Interviewer: The target is a bacterial bAvd-like domain-containing protein, or possibly one domain of it: MSPRYPIFEHWYKTLDWILGAIEKYPKNARFSIASRIGSISLDAMELLIEAIYTKNRKPILDQFNMQLEKLRIFFRLSHDRRYISTVQYGYISKAIDTAGKMAGGWKKS

The starting binder is a nanobody, numbered sequentially: QVQLVESGGALVQPGGSLRLSCAASGFLSSAKLMRWYRQAPGKEREWVAGMLRVGGYTSYEDSVKGRFTISRDDARNTVYLQMNSLKPEDTAVYYCNVYNKQSYWGQGTQVTVSS

In silico complex, binder last:
């Protein structure tokens, strides 16, 4: 039986969306801002996996939240530079906020 | 630089099975995410299955759950998609995707399921 963690399903969906979005960035951004966003997003997913297999998950979820803060900054920059639309920025901002709420709930449990 | 070559696509009857392979030149063992997509004629490419290197976490699109299995063999630098109980709606070009700092795509392999 595969464990069902709502934050896993949420972040996997969000990760897939992020990877599709940054693939469409202009060439001058692909090897800088886009690469950083992709790396941070995958690191966040890996931290969630680690949290399942670690008894003391609080420091790991704090690191996850740090990745979310980095993404908020880079997606704001992406929007300011018009790499993503206002609609895309709204979507990813809500997805990151939702992930943060789920991580906060998981950290307290 | 990662280069991906898919193989194993074929014509098969409904209910049949196929195993797709995606041979990676280079460092599959350092790739963080491996995925399969498919694209039917006149449709957008859609995600089918994914595997994270860390923890071996796998995820599947709802219509293929229980029928398709993604796996890998790091020694052979190869990602697999085992497809069982094939249906006509599975007919598509199947693409391998590997993410390591950026996305790498293969050329695709044609799977046709016809009665």
């Amino acid at each position: 039986m595969s464990p069902r963690y709502p934050i896993f399903e949420h972040w996997y969906k969000t990760l897939d969306w992020i990877l599709g979005a940054i693939e469409k960035y202009p060439k001058n951004a692909r090897f800088s801002i886009a690469s950083r966003i992709g790396s941070i997003s995958l690191d966040a997913m890996e931290l969630l996996i680690e949290a399942i297999y670690t008894k003391n998950r609080k420091p790991i979820l704090d690191q996850f939240n740090m990745q979310l803060e980095k993404l908020r900054i880079f997606f704001r920059l992406s929007h300011d530079r018009r790499y993503i639309s206002t609609v895309q920025y709204g979507y990813i901002s809500k997805a990151i906020d939702t992930a943060g709420k789920m991580a906060g709930g998981w950290k307290k449990s | 630089q990662v280069q991906l070559v898919e193989s194993g696509g074929a014509l098969v009857q409904p209910g049949g099975s196929l195993r797709l392979s995606c041979a990676a030149s280079g460092f599959l063992s350092s790739a963080k995410l491996m995925r399969w997509y498919r694209q039917a004629p006149g449709k957008e490419r859609e995600w089918v299955a994914g595997m994270l290197r860390v923890g071996g976490y796998t995820s599947y699109e709802d219509s293929v759950k229980g029928r398709f299995t993604i796996s890998r063999d790091d020694a052979r630098n190869t990602v697999y998609l085992q497809m069982n109980s094939l249906k006509p709606e599975d007919t598509a070009v199947y693409y391998c995707n590997v993410y390591n700092k950026q996305s790498y795509w293969g050329q695709g392999t044609q799977v046709t399921v016809s009665s």

How does it sit?

Designer: Structures and outcomes here are all computed, with nothing measured. The binder lies against target helices. Its Leu33, Leu52, Tyr57 and Tyr99 cover a hydrophobic patch of Phe8, Tyr12, Leu19, Leu42, Met45 and Ile49. Binder Lys32 and Arg35 pair with target Asp43 and Asp16, while framework Tyr37, Trp47 and Trp105 hydrogen-bond to Asp16, Tyr12 and Glu23. Each trial is compared with the best design so far, the reference.

Interviewer: Could Arg35Lys/Gly50Asn weaken the interaction?

Designer: Yes, it likely does. Binder Arg35 in CDR1 pairs with target Asp16 and touches Leu19, while Gly50 in CDR2 grazes Tyr12. The variant has no reliable pose. Lysine's shorter reach or crowding by asparagine could be responsible.

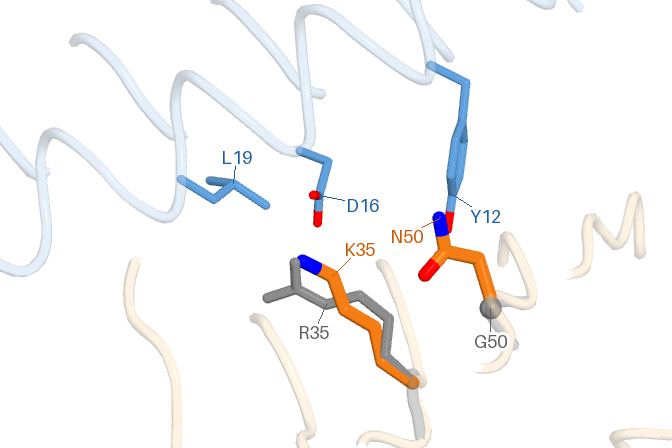
Arg35Lys/Gly50Asn, laid onto the earlier pose near target Tyr12, Asp16 and Leu19, with old side chains gray, new ones orange and target residues blue. Only one of the repeated predictions is pictured each time, with dashes for its possible hydrogen bonds; the text counts only contacts that most of the models share.

Interviewer: Should I expect Leu33Phe to leave binding intact, or change it?

Designer: Expect a change for the worse. Leu33 in CDR1 sits against target Tyr12 and Leu42. With phenylalanine the placement becomes uncertain, perhaps because a rigid ring fits poorly there.

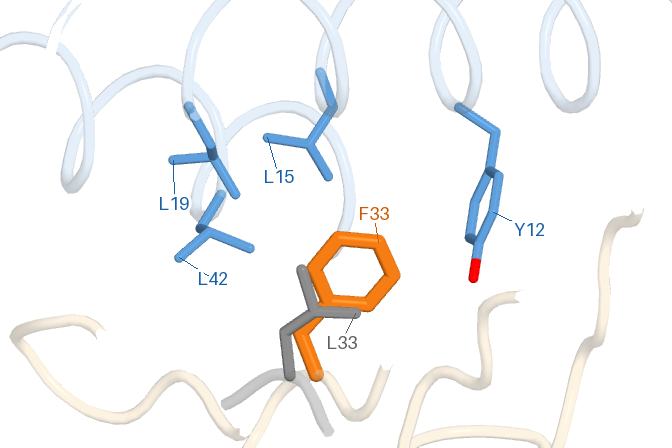
Leu33Phe beside target Tyr12 and Leu42.

Interviewer: With Tyr57Leu, does the binder become less sticky?

Designer: Yes, in the prediction. Tyr57 in CDR2 rests on target Phe8 and Tyr12, and the leucine variant finds no dependable pose. Those aromatic neighbours may prefer a broad ring.

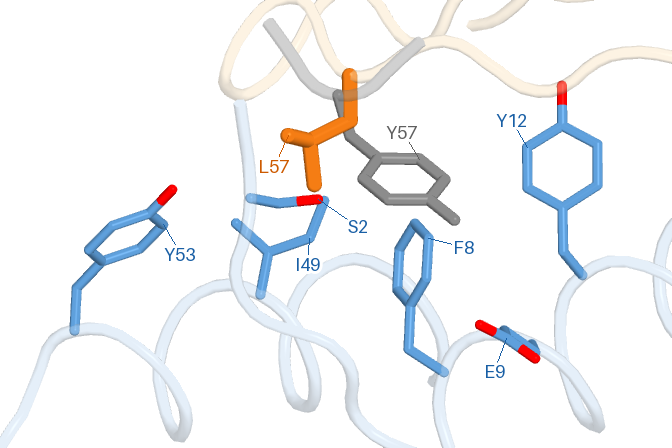
Tyr57Leu near target Phe8 and Tyr12.

Interviewer: Could Tyr99Trp weaken the interaction?

Designer: Unlikely; it should strengthen it. In CDR3, tryptophan keeps tyrosine's contacts with target Leu19 and Leu42 and adds Ile22 and Gly38, plausibly filling the space that glycine leaves. Binder Lys101 gains a backbone hydrogen bond to Ser35 and Tyr57 reaches Ile49, though Lys32 leaves Leu42. This becomes the reference.

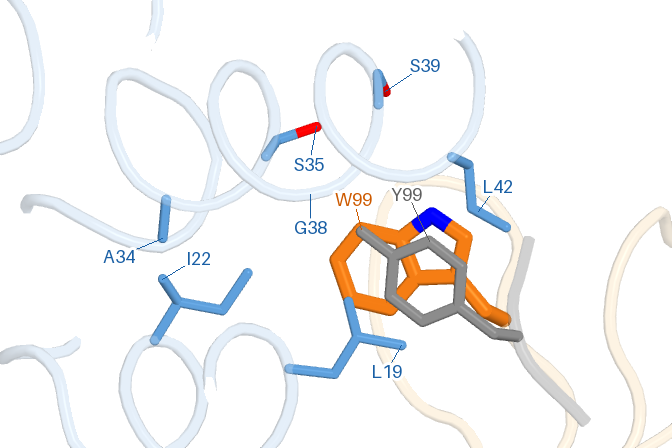
Tyr99Trp among target Leu19, Ile22, Gly38 and Leu42.

Interviewer: Does Trp99Phe/Gln102Phe leave binding intact?

Designer: It is predicted to worsen it. In the reference, Trp99 fills that hydrophobic site and Gln102, also in CDR3, touches target Phe31. The variant cannot be placed with confidence. The smaller ring at 99 may underfill the site, but either mutation could be responsible.

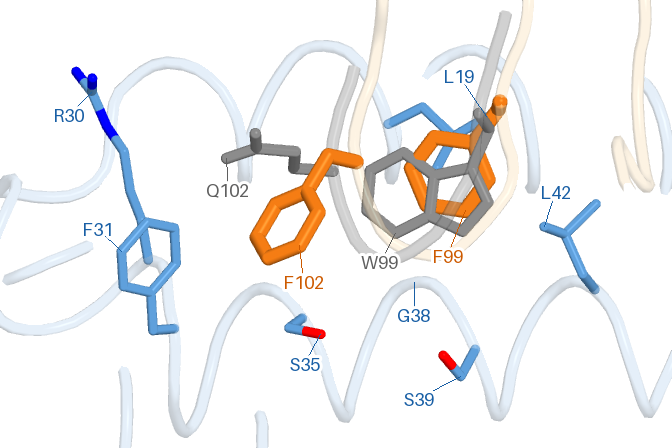
Trp99Phe/Gln102Phe near target Leu19, Phe31, Gly38 and Leu42.

Interviewer: Is the Lys32Arg variant less sticky?

Designer: No, it is predicted to be far stickier. In the reference, this CDR1 lysine pairs only with target Glu46. Arginine bridges both Asp43 and Glu46 and lies against Leu42, probably because its broad charged tip can serve two acids. Binder Trp99 also gains Ser39, while contacts with target Ser2 and Pro3 go. This is the new reference.

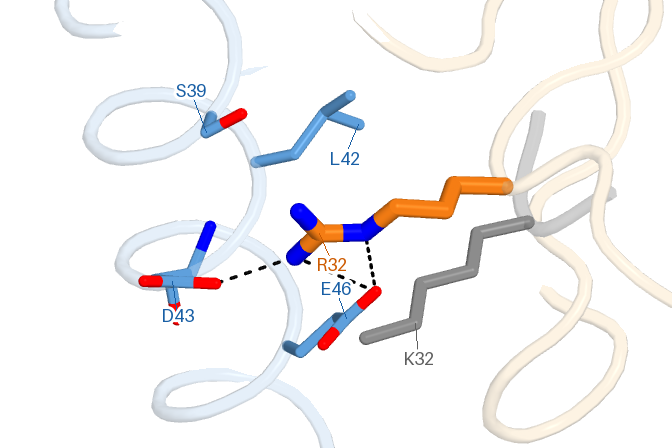
Lys32Arg beside target Leu42, Asp43 and Glu46.

Interviewer: Could Arg32Val weaken the interaction?

Designer: Yes, likely by a lot. Valine is short and uncharged, so it cannot form either salt bridge, and no convincing pose emerges. That suggests arginine is an anchor.

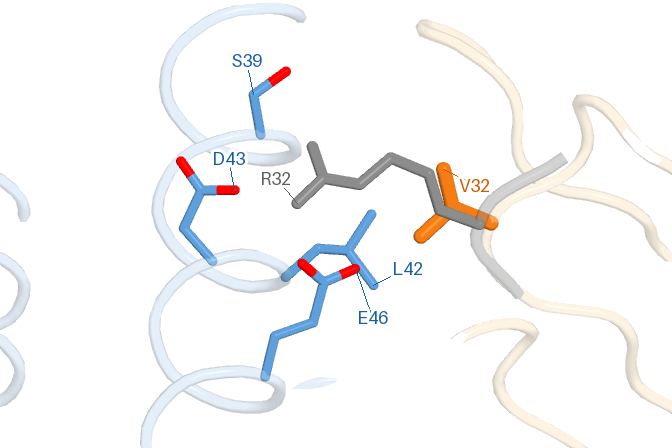
Arg32Val near target Leu42, Asp43 and Glu46.

Interviewer: Should I expect Met34Ile to change binding?

Designer: It should leave it about the same. Neither side chain at this CDR1 position makes steady contact with the target. Binder Trp47 picks up Asp16 without evident benefit, and the reference keeps Met34.

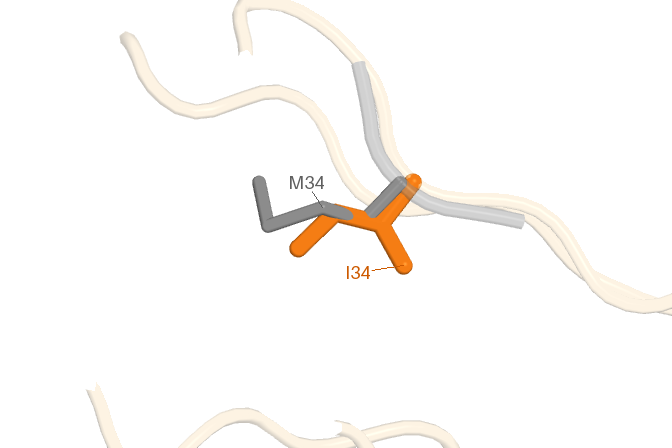
Met34Ile, with no target residue close enough to be drawn.

Interviewer: With Leu52Phe/Gly55Arg, does the binder lose stickiness?

Designer: No, it should become stickier. In CDR2, Leu52 touches target Met45 and Ile49; phenylalanine adds Tyr12, Leu15 and Leu42. Gly55 only brushes Ile49, whereas arginine lies along Ile49, Glu50 and Tyr53 and forms a salt bridge with Glu50. Binder Val54 also gains Ile49 and Glu50, and Ser103 meets Glu23. Either mutation could contribute, and both enter the reference.

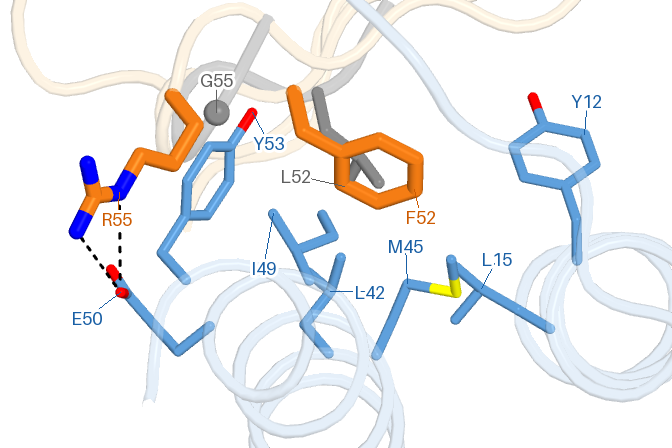
Leu52Phe/Gly55Arg against target Tyr12, Leu42, Met45, Ile49, Glu50 and Tyr53.

Interviewer: Could Val54Lys weaken the interaction?

Designer: Unlikely; it should stay similar. Lysine keeps this CDR2 valine's contacts with target Glu46, Ile49 and Glu50 and adds a salt bridge to Glu50, while binder Ser103 loses Glu23. Arg55 already pairs with Glu50, so another charge may add little. Val54 stays.

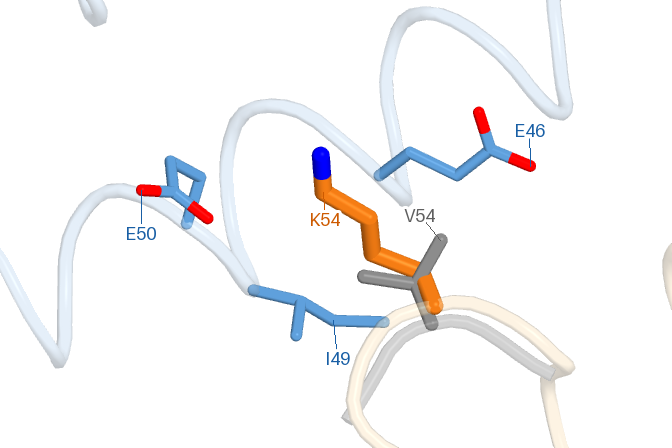
Val54Lys beside target Glu46, Ile49 and Glu50.

Interviewer: Would Phe52Leu/Gln102Val leave binding intact?

Designer: The prediction is a change for the worse. Leucine retains only target Met45 from phenylalanine's broad footprint, while valine touches Phe31 as glutamine does. Binder Val54 and Ser103 lose Glu50 and Glu23. The lost ring seems the likelier cause, though it is not changed alone.

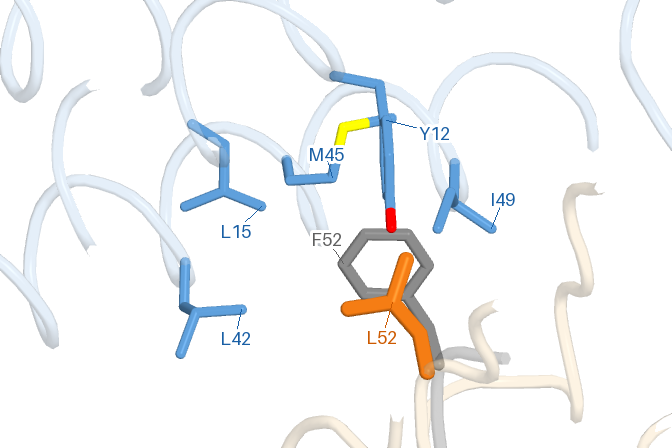
Phe52Leu among target Tyr12, Leu15, Leu42, Met45 and Ile49.

Interviewer: Does Arg55Ala make the binder less sticky?

Designer: Yes, that is the prediction. Alanine still touches target Tyr53 but gives up Ile49 and the Glu50 salt bridge, and binder Val54 also loses Glu50. Arginine's length and charge probably both matter.

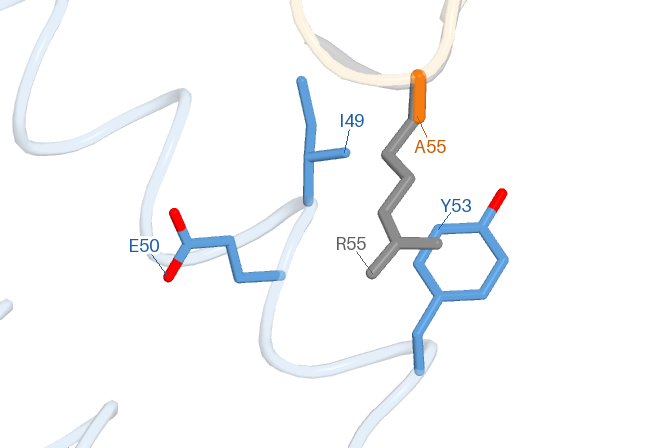
Arg55Ala near target Ile49, Glu50 and Tyr53.

Interviewer: Could Leu33Tyr/Arg35Leu weaken the interaction?

Designer: Yes, it likely weakens it greatly. Leu33 now touches only target Leu42; tyrosine adds Tyr12 and Leu19, with a hydrogen bond to Tyr12. But leucine at 35 abandons the Asp16 salt bridge and hardly reaches Tyr12. Losing that charge pair may outweigh the gains, although the ring could also hurt, as phenylalanine does at 33.

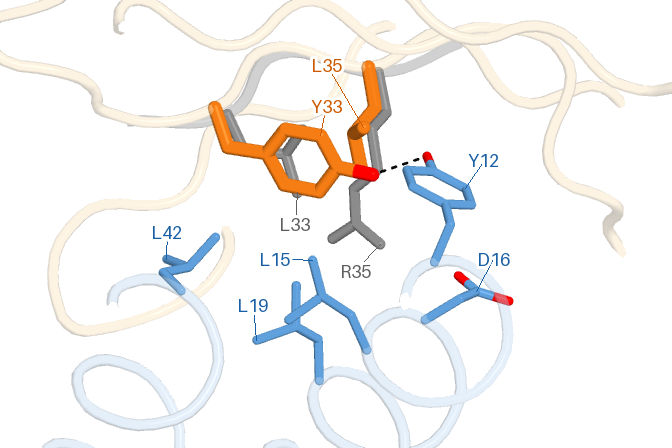
Leu33Tyr/Arg35Leu near target Tyr12, Asp16, Leu19 and Leu42.

Interviewer: Should I expect Arg32Tyr/Phe52Thr to preserve binding?

Designer: No, expect it to be much worse. Tyrosine still touches target Leu42, Asp43 and Glu46, but a hydrogen bond to Asp43 replaces both salt bridges. Threonine holds only Met45 and Ile49. Binder Arg53 now pairs with Glu46, apparently too little to offset the lost charge and hydrophobic cover.

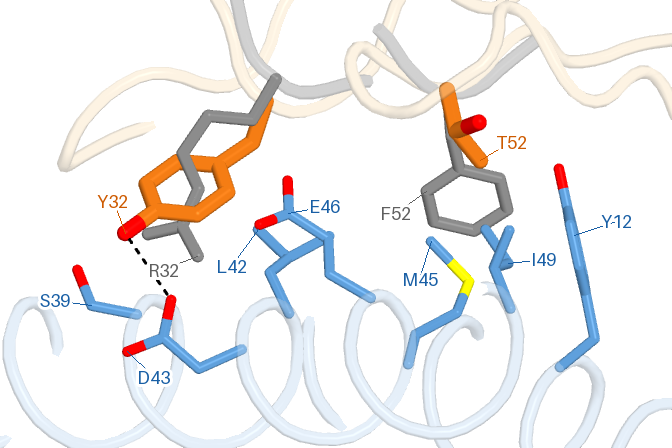
Arg32Tyr/Phe52Thr near target Leu42, Asp43, Met45, Glu46 and Ile49.

Interviewer: Is the binder less sticky with Arg55Gly?

Designer: Yes, as modelled. Glycine merely skims target Ile49, losing Tyr53 and the Glu50 salt bridge. Phe52 is still present, so this shows Arg55 making its own contribution.

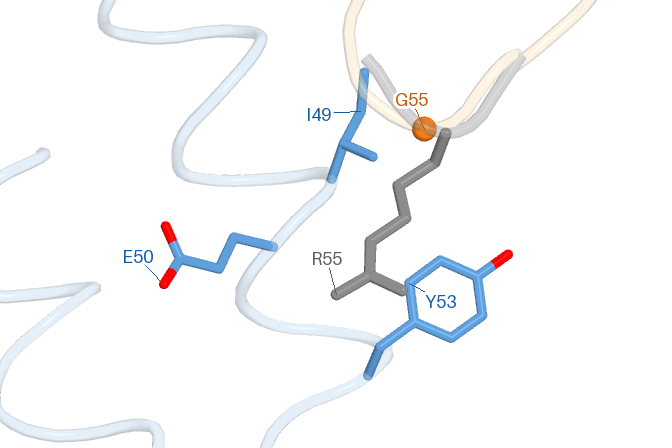
Arg55Gly beside target Ile49, Glu50 and Tyr53.

Interviewer: Could Ser103Arg weaken the interaction?

Designer: Yes, it likely does. Ser103 in CDR3 touches target Glu23; arginine forms a salt bridge there and reaches Leu19, and binder Arg32 gains a hydrogen bond to Ser39. However, binder Trp105 loses its hydrogen bond to Glu23, and Lys101 its backbone bond to Ser35. The new pairing may displace more useful ones.

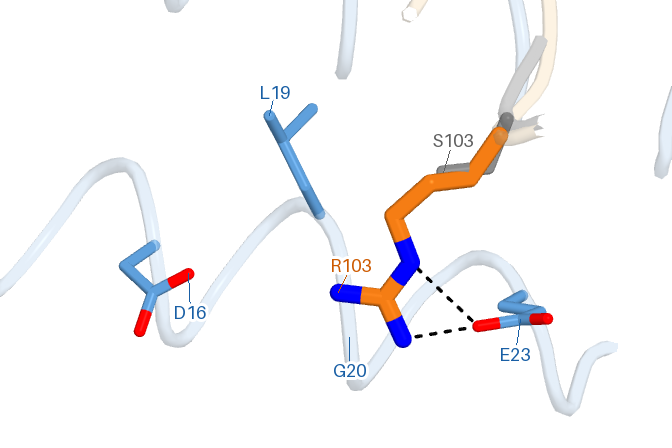
Ser103Arg near target Leu19 and Glu23.

Interviewer: Which design is best overall?

Designer: Lys32Arg/Leu52Phe/Gly55Arg/Tyr99Trp, which has a confidently modelled interface and is predicted to bind far better than the start. Its sequence is: QVQLVESGGALVQPGGSLRLSCAASGFLSSARLMRWYRQAPGKEREWVAGMFRVRGYTSYEDSVKGRFTISRDDARNTVYLQMNSLKPEDTAVYYCNVWNKQSYWGQGTQVTVSS

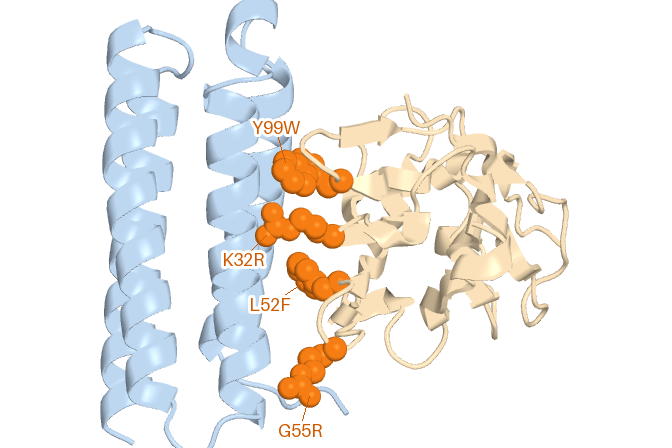
The final complex, with the target pale blue, the binder pale orange and side chains differing from the start as orange spheres.

Interviewer: What does this target want from a binder?

Designer: The predictions favor aromatic cover of its hydrophobic patch, with arginines meeting the surrounding acids. Binder Trp99 suits target Leu19, Gly38 and Leu42, Tyr57 suits Phe8, and Phe52 spans Tyr12 to Ile49, though its benefit is never isolated. Binder Arg32 serves Asp43 and Glu46, Arg55 serves Glu50, and Arg35 appears worth keeping for Asp16. Framework Tyr37, Trp47 and Trp105 supply hydrogen bonds throughout the improved designs.

The predictions argue against shrinking those aromatics, removing those arginines or putting a ring at 33. Positions 34 and 54 tolerate the swaps tried. Extra positive charge toward an acid that already has a partner brings no predicted gain at 54 and a loss at 103.